Client: Which surface does my antibody Fv cover on this SnoaL-like domain-containing protein from Muriicola?

The target sequence is: METIEHVITLEKEALNQWSKANPLGYGIHAHKDQIYFDNLGAQDQIEGKEKIGEYVKETFAQLQPHNYELVGLKARQYGDVVILSYRYHPTMPDGSPSAQWAATVVYALIDSKWQLVHASWVMLKPPGMG

The starting Fv is: VH: QVQLVQSGAEVKKPGASVKVSCKASGYTFLIFFMHWVRQAPGQGLEWMGWIFLFDGNTNYTQMFQGRVTMTRDTSISTAYMEVSRLRSDDTAVYYCARGPSIFSLSLKNPVWGKGTTVTVSS VL: QSALTQPPSASGSPGQSVTISCTGTSSDIGYGNYVSWYQQHPGKAPKLMIYEVSKRPSGVPDRFSGSKSGNTASLTVSGLQAEDEADYYCSSLTENFILVFGGGTKLTVL

Modelled complex:
């Protein structure tokens, strides 16, 4: 429970950077060999924190500041691995529509630090699509 | 550089169909909506509809419902607009235009194709 | 049809100011701050001059300005020049990302 709560805190720190329109900040806890997938431009997966940063900087350049809610958050610990699963529901300050996402992320204990080793992000509902 | 390259001019007879292509380059194709807008000779701009390039969902103006089909091929970053059962009053320049992204409704960085002239005559 | 209403023409002499109106409803012009203005020279694609009611894209001179009051948006071209002779269209991005255009205004430089 203490470990799970700690990892959830780490993930929320990363999401808070994202929600302030800092897409590179989502990687603040990333391991150098992180694997990243999304159903946009990263369908073939991207390996390595640096390559993920290049992709994220380009693809999410139009990211706007927003609030968010984590929906259905589940966490499982398997030894030195913690898996988080949640839906990400952003709320735009101007009331405009926003996309909704499902995420699965994996943290591992490496060099006495919990680090993000895998993130999978799936857009479930595009903005304004009733 | 960001650009939209449209297919060349078409001459069609009434009752035929036309399919216009719009190839995108220089940006992440999937996160944007794409508008199609036409302009008949001497007339104003007329919105036809949009396609969301991620999932292919569309929204057509009522006038074109049942006659227009907007599609895309994500593997080549290309959007398509097809009008069936052409009439002489479908003679127009047809434009593709990059719409909003999933992150912003602002159109401060619009990209328009150069237009495709479609002439419908008997 | 819920087209935005523009005067069909406007004119001015070099150096003067001209204002073009664009009137709609609470569902379009009044809905939000996504009003745009486009300039179109003959045979060319439209060029964005104003977005978000009053903002200019990079490369558009500051003699082009936009404003909105209620359900009416306005484009003002000050210091009128010969190259400003063109058609001008307002547009509004409305609910469900529907794009609504005005009928256009032909601006003549005398």
């Amino acid at each position: 429970m203490e470990t799970i709560e700690h990892v959830i805190t780490l993930e929320k720190e990363a999401l808070n950077q994202w929600s302030k329109a800092n897409p590179l900040g989502y990687g603040i806890h990333a391991h150098k060999d992180q694997i990243y997938f999304d159903n946009l431009g990263a369908q073939d997966q991207i390996e390595g924190k640096e390559k993920i940063g290049e992709y994220v900087k380009e693809t999410f350049a139009q990211l706007q500041p927003h609030n968010y809610e984590l929906v259905g958050l589940k966490a499982r610990q398997y030894g030195d691995v913690v898996i988080l699963s949640y839906r990400y529901h952003p709320t735009m300050p101007d009331g405009s529509p926003s996309a909704q996402w499902a995420a699965t992320v994996v943290y591992a204990l490496i060099d006495s630090k919990w680090q993000l080793v895998h993130a999978s992000w799936v857009m479930l509902k595009p903005p304004g699509m009733g | 550089q960001v650009q939209l390259v449209q297919s060349g001019a078409e001459v069609k007879k009434p009752g035929a169909s036309v399919k216009v292509s719009c190839k995108a380059s220089g940006y992440t194709f999937l996160i944007f909506f794409m508008h199609w807008v036409r302009q008949a000779p001497g007339q104003g701009l007329e919105w036809m509809g949009w396609i969301f390039l991620f999932d292919g969902n569309t929204n057509y103006t009522q006038m074109f419902q049942g006659r227009v089909t907007m599609t895309r091929d994500t593997s080549i970053s290309t959007a398509y607009m097809e009008v069936s059962r052409l009439r002489s009053d479908d003679t127009a320049v047809y434009y593709c235009a990059r719409g909003p992204s999933i992150f912003s409704l602002s159109l401060k960085n619009p990209v328009w194709g150069k237009g495709t002239t479609v002439t419908v005559s008997s | 049809q819920s087209a935005l209403t523009q005067p069909p023409s406007a004119s001015g002499s070099p150096g003067q100011s001209v204002t073009i109106s664009c009137t709609g409803t609470s569902s379009d012009i009044g809905y939000g701050n996504y009003v745009s203005w486009y300039q179109q020279h003959p045979g060319k694609a439209p060029k964005l001059m104003i977005y978000e009611v009053s903002k200019r894209p990079s490369g558009v001179p500051d003699r082009f300005s936009g404003s909105k009051s209620g359900n009416t948006a306005s484009l003002t071209v000050s210091g009128l020049q010969a190259e400003d002779e063109a058609d001008y269209y307002c547009s509004s991005l409305t609910e469900n990302f529907i794009l609504v255009f005005g009928g256009g205004t032909k601006l003549t430089v005398l």

Consultant: It covers mostly loops, around target Leu40, Gln62, Ser96 and Pro127, plus helix residues Thr59 and Phe60 and strand residues Trp101 and Met123. Numbering runs sequentially along each chain, without an antibody scheme. All structures and binding effects here are computed, not measured.

Client: What does heavy-chain Ile102Leu do?

Consultant: This variant is expected to be a weaker binder. Ile102, in CDR-H3, rests against target Trp101, Met123 and Pro127, and leucine yields no reliable pose. The fit may depend on isoleucine's branching near the backbone.

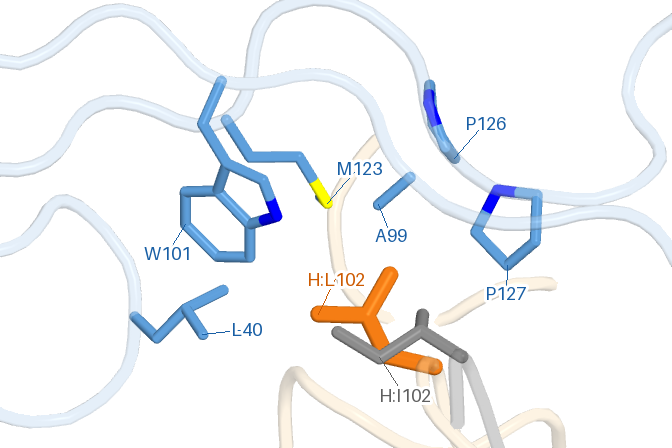
Heavy-chain Ile102Leu, old side chain gray and new orange, with target residues including Trp101, Met123 and Pro127 in blue. The close-ups each come from a single predicted structure, whose polar contacts are dashed; only those that persist from model to model count as bonds in the text.

Client: And heavy-chain Phe54Tyr, in CDR-H2?

Consultant: Weaker binding is expected. Tyrosine keeps phenylalanine's contacts with target Asn39, Leu40 and Met123 and hydrogen-bonds to Asn39. Elsewhere, heavy-chain Ile102 gains backbone hydrogen bonds while Ser101 loses its bond to target Gln62. These mixed changes leave the decline unexplained.

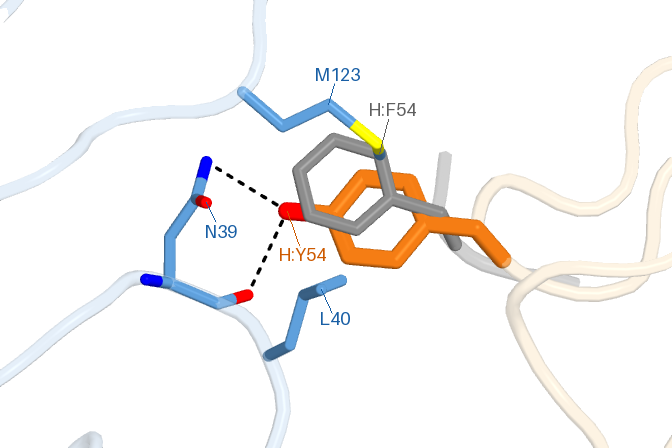
Heavy-chain Phe54Tyr with target Asn39, Leu40 and Met123.

Client: What about heavy-chain Ser101Leu?

Consultant: It too is expected to be a weaker binder. Serine hydrogen-bonds to target Gln62, whereas the leucine variant cannot be placed with confidence. Leucine may be too bulky here.

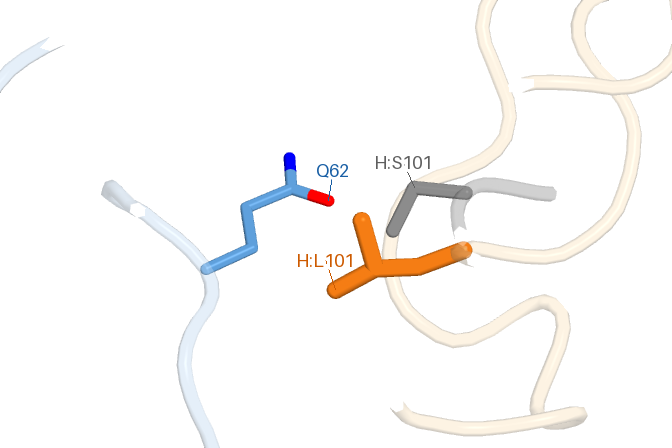
Heavy-chain Ser101Leu beside target Gln62.

Client: How does light-chain Gly32Leu fare?

Consultant: It is expected to be a much stronger binder and becomes the baseline. Glycine at this CDR-L1 position has no lasting contact, while leucine reaches target Ser96, probably covering loop surface that was left exposed.

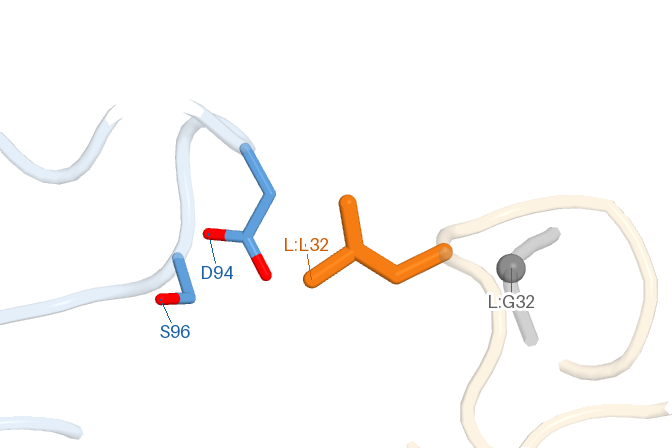
Light-chain Gly32Leu near target Asp94 and Ser96.

Client: What happens with heavy-chain Phe52Tyr + Phe103Trp?

Consultant: Expect a much weaker binder. Tyr52 keeps the contacts with target Met123, Pro126 and Met129. Trp103 retains target Trp18, Leu63 and Trp101 but trades Phe60 and Gln62 for His66 and Pro90. The larger ring may sit poorly, though either substitution could be responsible.

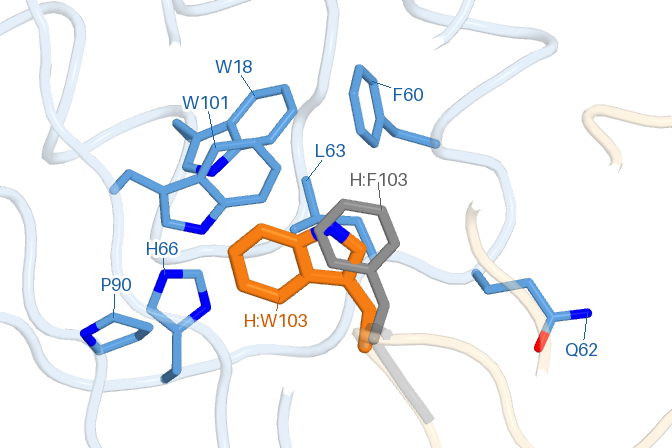
Heavy-chain Phe103Trp among target Trp18, Phe60, Gln62, Leu63, His66, Pro90 and Trp101.

Client: And heavy-chain Thr28Leu + Leu105Pro?

Consultant: The pair is expected to give a stronger binder, so it is the new baseline. In CDR-H1, position 28 exchanges packing and a hydrogen bond with target Thr59 for contacts with Leu40 and Gly41. Pro105 only grazes target Ser96, where leucine packed, but might stiffen CDR-H3. Neither can be credited separately.

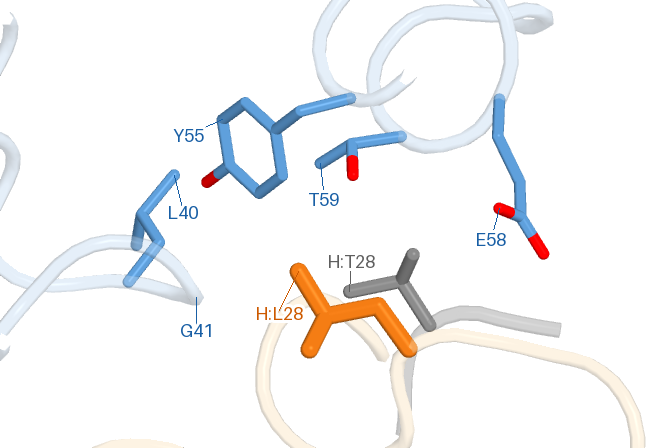
Heavy-chain Thr28Leu near target Leu40, Gly41 and Thr59.

Client: What about heavy-chain Ile31Thr + light-chain Tyr34Trp?

Consultant: A much weaker binder is expected. The smaller, more polar threonine loses most of isoleucine's contact with target Leu40. Tryptophan lies against target Ser96 and Pro97 but lacks tyrosine's hydrogen bond to Asp94. Either loss could matter.

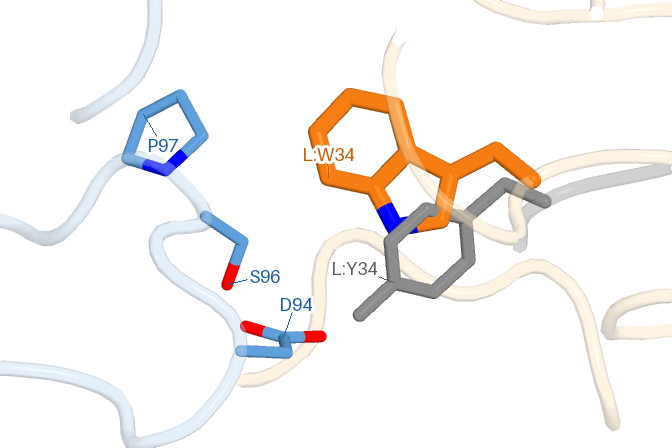
Light-chain Tyr34Trp with target Asp94, Ser96 and Pro97.

Client: And light-chain Tyr34Asp + Asn96Asp?

Consultant: This variant is also expected to bind far more weakly. Asp34 gives up the hydrogen bond to target Asp94 and may be repelled by that like charge. Asp96, in CDR-L3, loses asparagine's packing and hydrogen bond to the target Gly130 backbone, merely brushing Gly128. Both aspartates replace a hydrogen-bond donor with an acceptor.

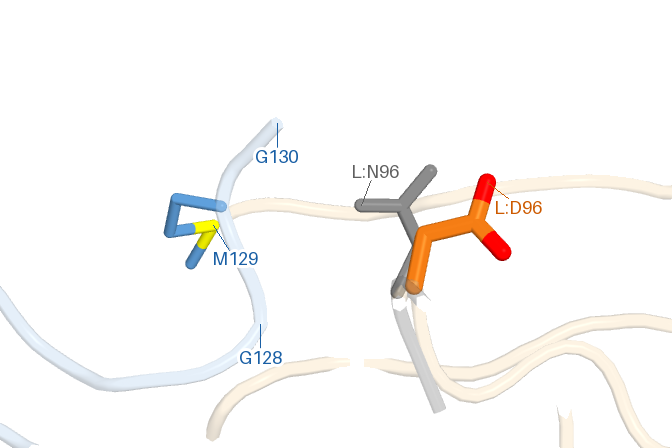
Light-chain Asn96Asp beside target Gly128, Met129 and Gly130.

Client: How about heavy-chain Ser101Asn?

Consultant: It is expected to be a weaker binder. Serine's hydrogen bond to target Gln62 gives way to faint contacts with Gln62 and Pro127. Since both leucine and polar asparagine fare worse, small size probably matters.

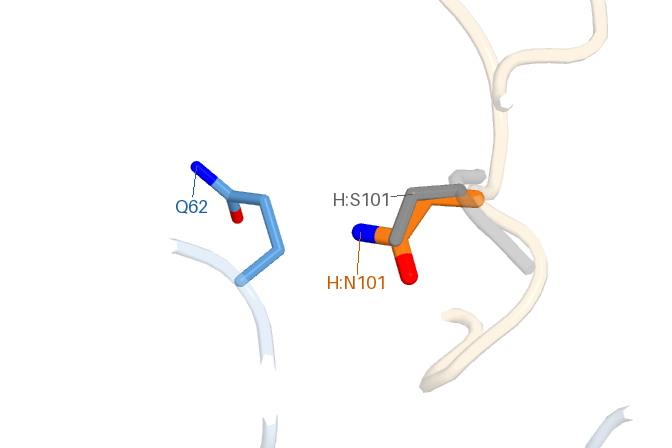
Heavy-chain Ser101Asn beside target Gln62.

Client: What does heavy-chain Phe33Tyr change?

Consultant: Predicted binding is about the same, so the baseline stays. The ring still meets target Pro127 and adds Gly128, with a hydrogen bond to its backbone. Heavy-chain Ser101 meanwhile loses its bond to target Gln62, perhaps offsetting the gain.

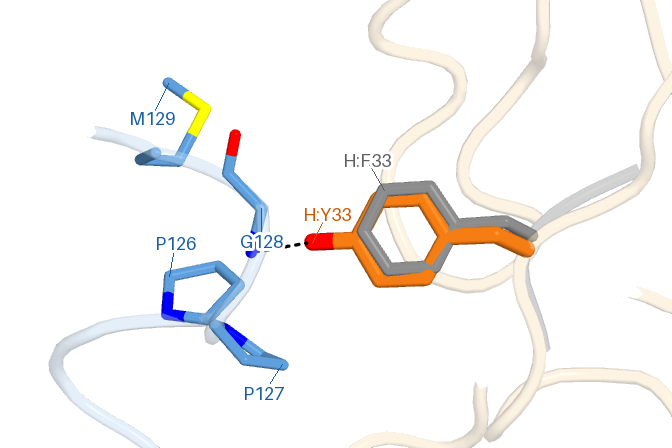
Heavy-chain Phe33Tyr along target Pro126 to Met129.

Client: And light-chain Leu32Pro?

Consultant: That is expected to be a much weaker binder. Like the original glycine, proline fails to hold contact with target Ser96, suggesting that leucine's reach is what helps.

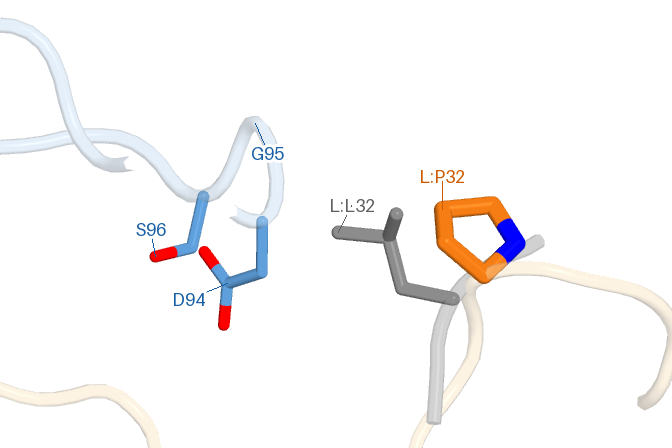
Light-chain Leu32Pro near target Asp94, Gly95 and Ser96.

Client: What about heavy-chain Leu28Thr + Phe33Tyr + Ser104Gly?

Consultant: Together they are expected to make a stronger binder and become the baseline. Thr28 leaves target Leu40 and Gly41 for Thr59, and Tyr33 again bonds to the Gly128 backbone. Position 104 leaves target Gln64 and skims Pro97 and Ser98. Heavy-chain Ile102 gains backbone hydrogen bonds to target Ser98 and Ala99, although Ser101's bond and some CDR-H3 packing go. Glycine may let the loop settle differently, but only Tyr33 has been seen alone, and it was neutral.

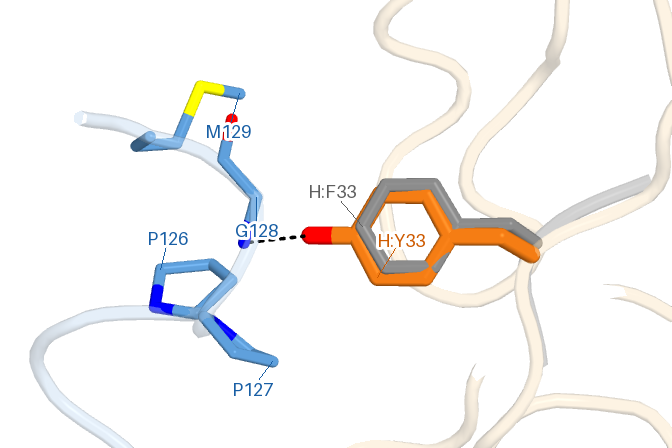
Heavy-chain Phe33Tyr with target Pro126, Pro127, Gly128 and Met129.

Client: And heavy-chain Asp55Asn + Asn57Gly?

Consultant: Little change in binding is expected, and the baseline stands. These CDR-H2 residues only brush target Pro126 and Met129, so losing those contacts seems to cost little.

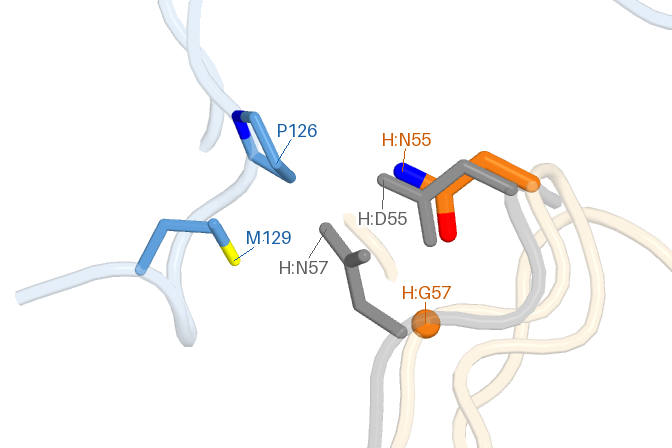
Heavy-chain Asp55Asn + Asn57Gly near target Pro126 and Met129.

Client: What follows from heavy-chain Phe54Tyr + Arg98Gly?

Consultant: The expectation is a much weaker binder, with no dependable pose. Phe54 lay against target Asn39, Leu40 and Met123, and tyrosine there was already unfavorable. Arg98 hardly contacts target Gln62 but may support the base of CDR-H3.

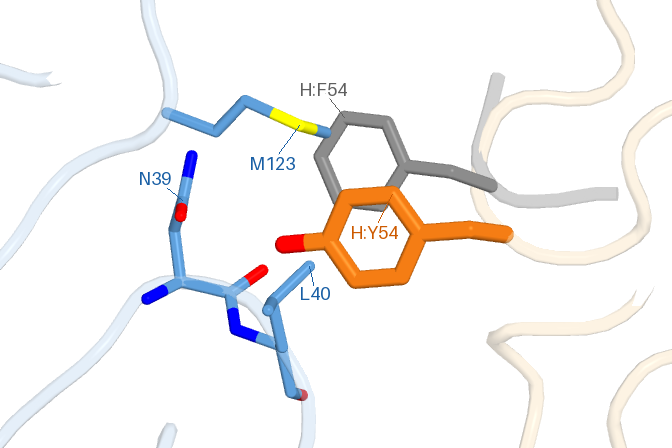
Heavy-chain Phe54Tyr, laid onto the baseline's pose, with target Asn39, Leu40 and Met123.

Client: And heavy-chain Asp55Asn alone?

Consultant: It is expected to bind about as well as the baseline, which stays. A slight contact shifts from target Pro126 to Gly130, whose backbone now bonds to heavy-chain Asn57 instead of light-chain Asn96. The charge at position 55 seems unimportant.

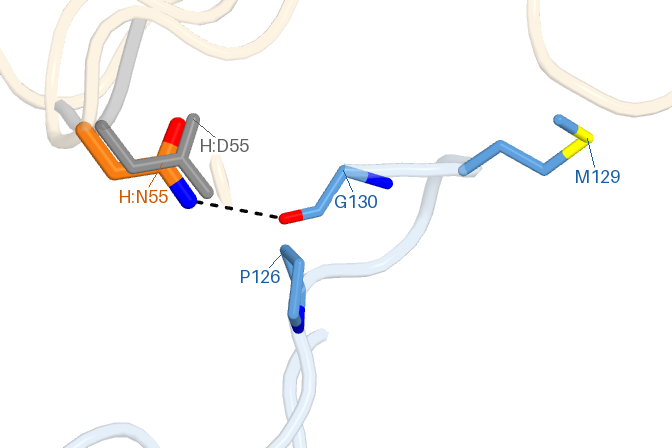
Heavy-chain Asp55Asn near target Pro126, Met129 and Gly130.

Client: How does heavy-chain Tyr33Phe + Pro105Tyr fare?

Consultant: A far weaker binder is expected. Phe33 keeps target Pro127 but loses Gly128 and its hydrogen bond. Tyr105 adds target Pro97 to proline's Ser96 contact. Because the two rings at position 33 were earlier equivalent, replacing proline is the likelier cause, though it is not isolated.

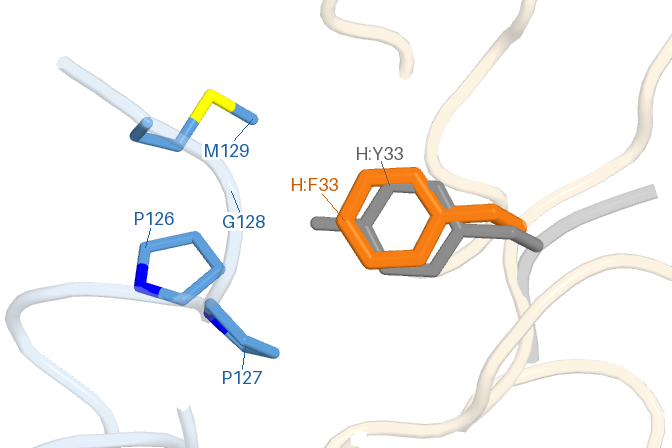
Heavy-chain Tyr33Phe along target Pro126 to Met129.

Client: And heavy-chain Asn57Gly + Pro100Ser + Ser101Asn?

Consultant: This variant is expected to be a much weaker binder. Gly57 loses a marginal contact with target Met129, as was tolerated before. Asn101 loosens serine's packing on target Gln62. Neither residue at position 100 holds a target contact, so any effect there may come through loop shape.

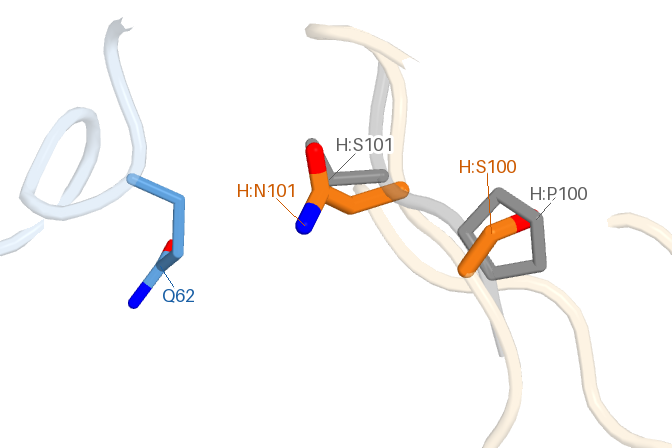
Heavy-chain Pro100Ser + Ser101Asn near target Gln62.

Client: Which design is best overall?

Consultant: The baseline carrying light-chain Gly32Leu and heavy-chain Phe33Tyr + Ser104Gly + Leu105Pro, with Thr28 restored. It is expected to be a much stronger binder than the start, and its modelled interface is confident.

Its sequence is: VH: QVQLVQSGAEVKKPGASVKVSCKASGYTFLIFYMHWVRQAPGQGLEWMGWIFLFDGNTNYTQMFQGRVTMTRDTSISTAYMEVSRLRSDDTAVYYCARGPSIFGPSLKNPVWGKGTTVTVSS VL: QSALTQPPSASGSPGQSVTISCTGTSSDIGYLNYVSWYQQHPGKAPKLMIYEVSKRPSGVPDRFSGSKSGNTASLTVSGLQAEDEADYYCSSLTENFILVFGGGTKLTVL

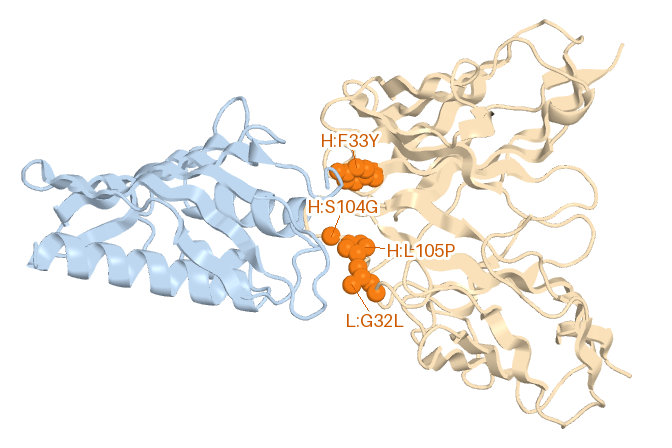
The final complex, target pale blue and binder pale orange, with side chains that differ from the start as orange spheres.

Client: So what does this target want from a binder?

Consultant: The predictions favor a closely fitted hydrophobic center from the heavy chain: Ile102 against target Trp101 and Met123, Phe103 against Trp18, Phe60 and Leu63, and Phe52 and Phe54 around Met123. They also favor a small residue at heavy-chain 101 beside target Gln62 and an aromatic at 33 against Pro127. Heavy-chain Gly104 and Pro105 are favored only as parts of combinations.

On the light chain, the clearest predicted gain is Leu32 reaching target Ser96. Hydrogen-bond donors Tyr34 and Asn96 appear to suit target Asp94 and the Gly130 backbone, while heavy-chain 55 and 57 look tolerant.

The predictions argue against enlarging the central aromatics or heavy-chain Ser101, replacing heavy-chain Ile102 with leucine, or putting proline at light-chain 32 or paired aspartates at 34 and 96. An added hydrogen bond alone does not ensure stronger predicted binding.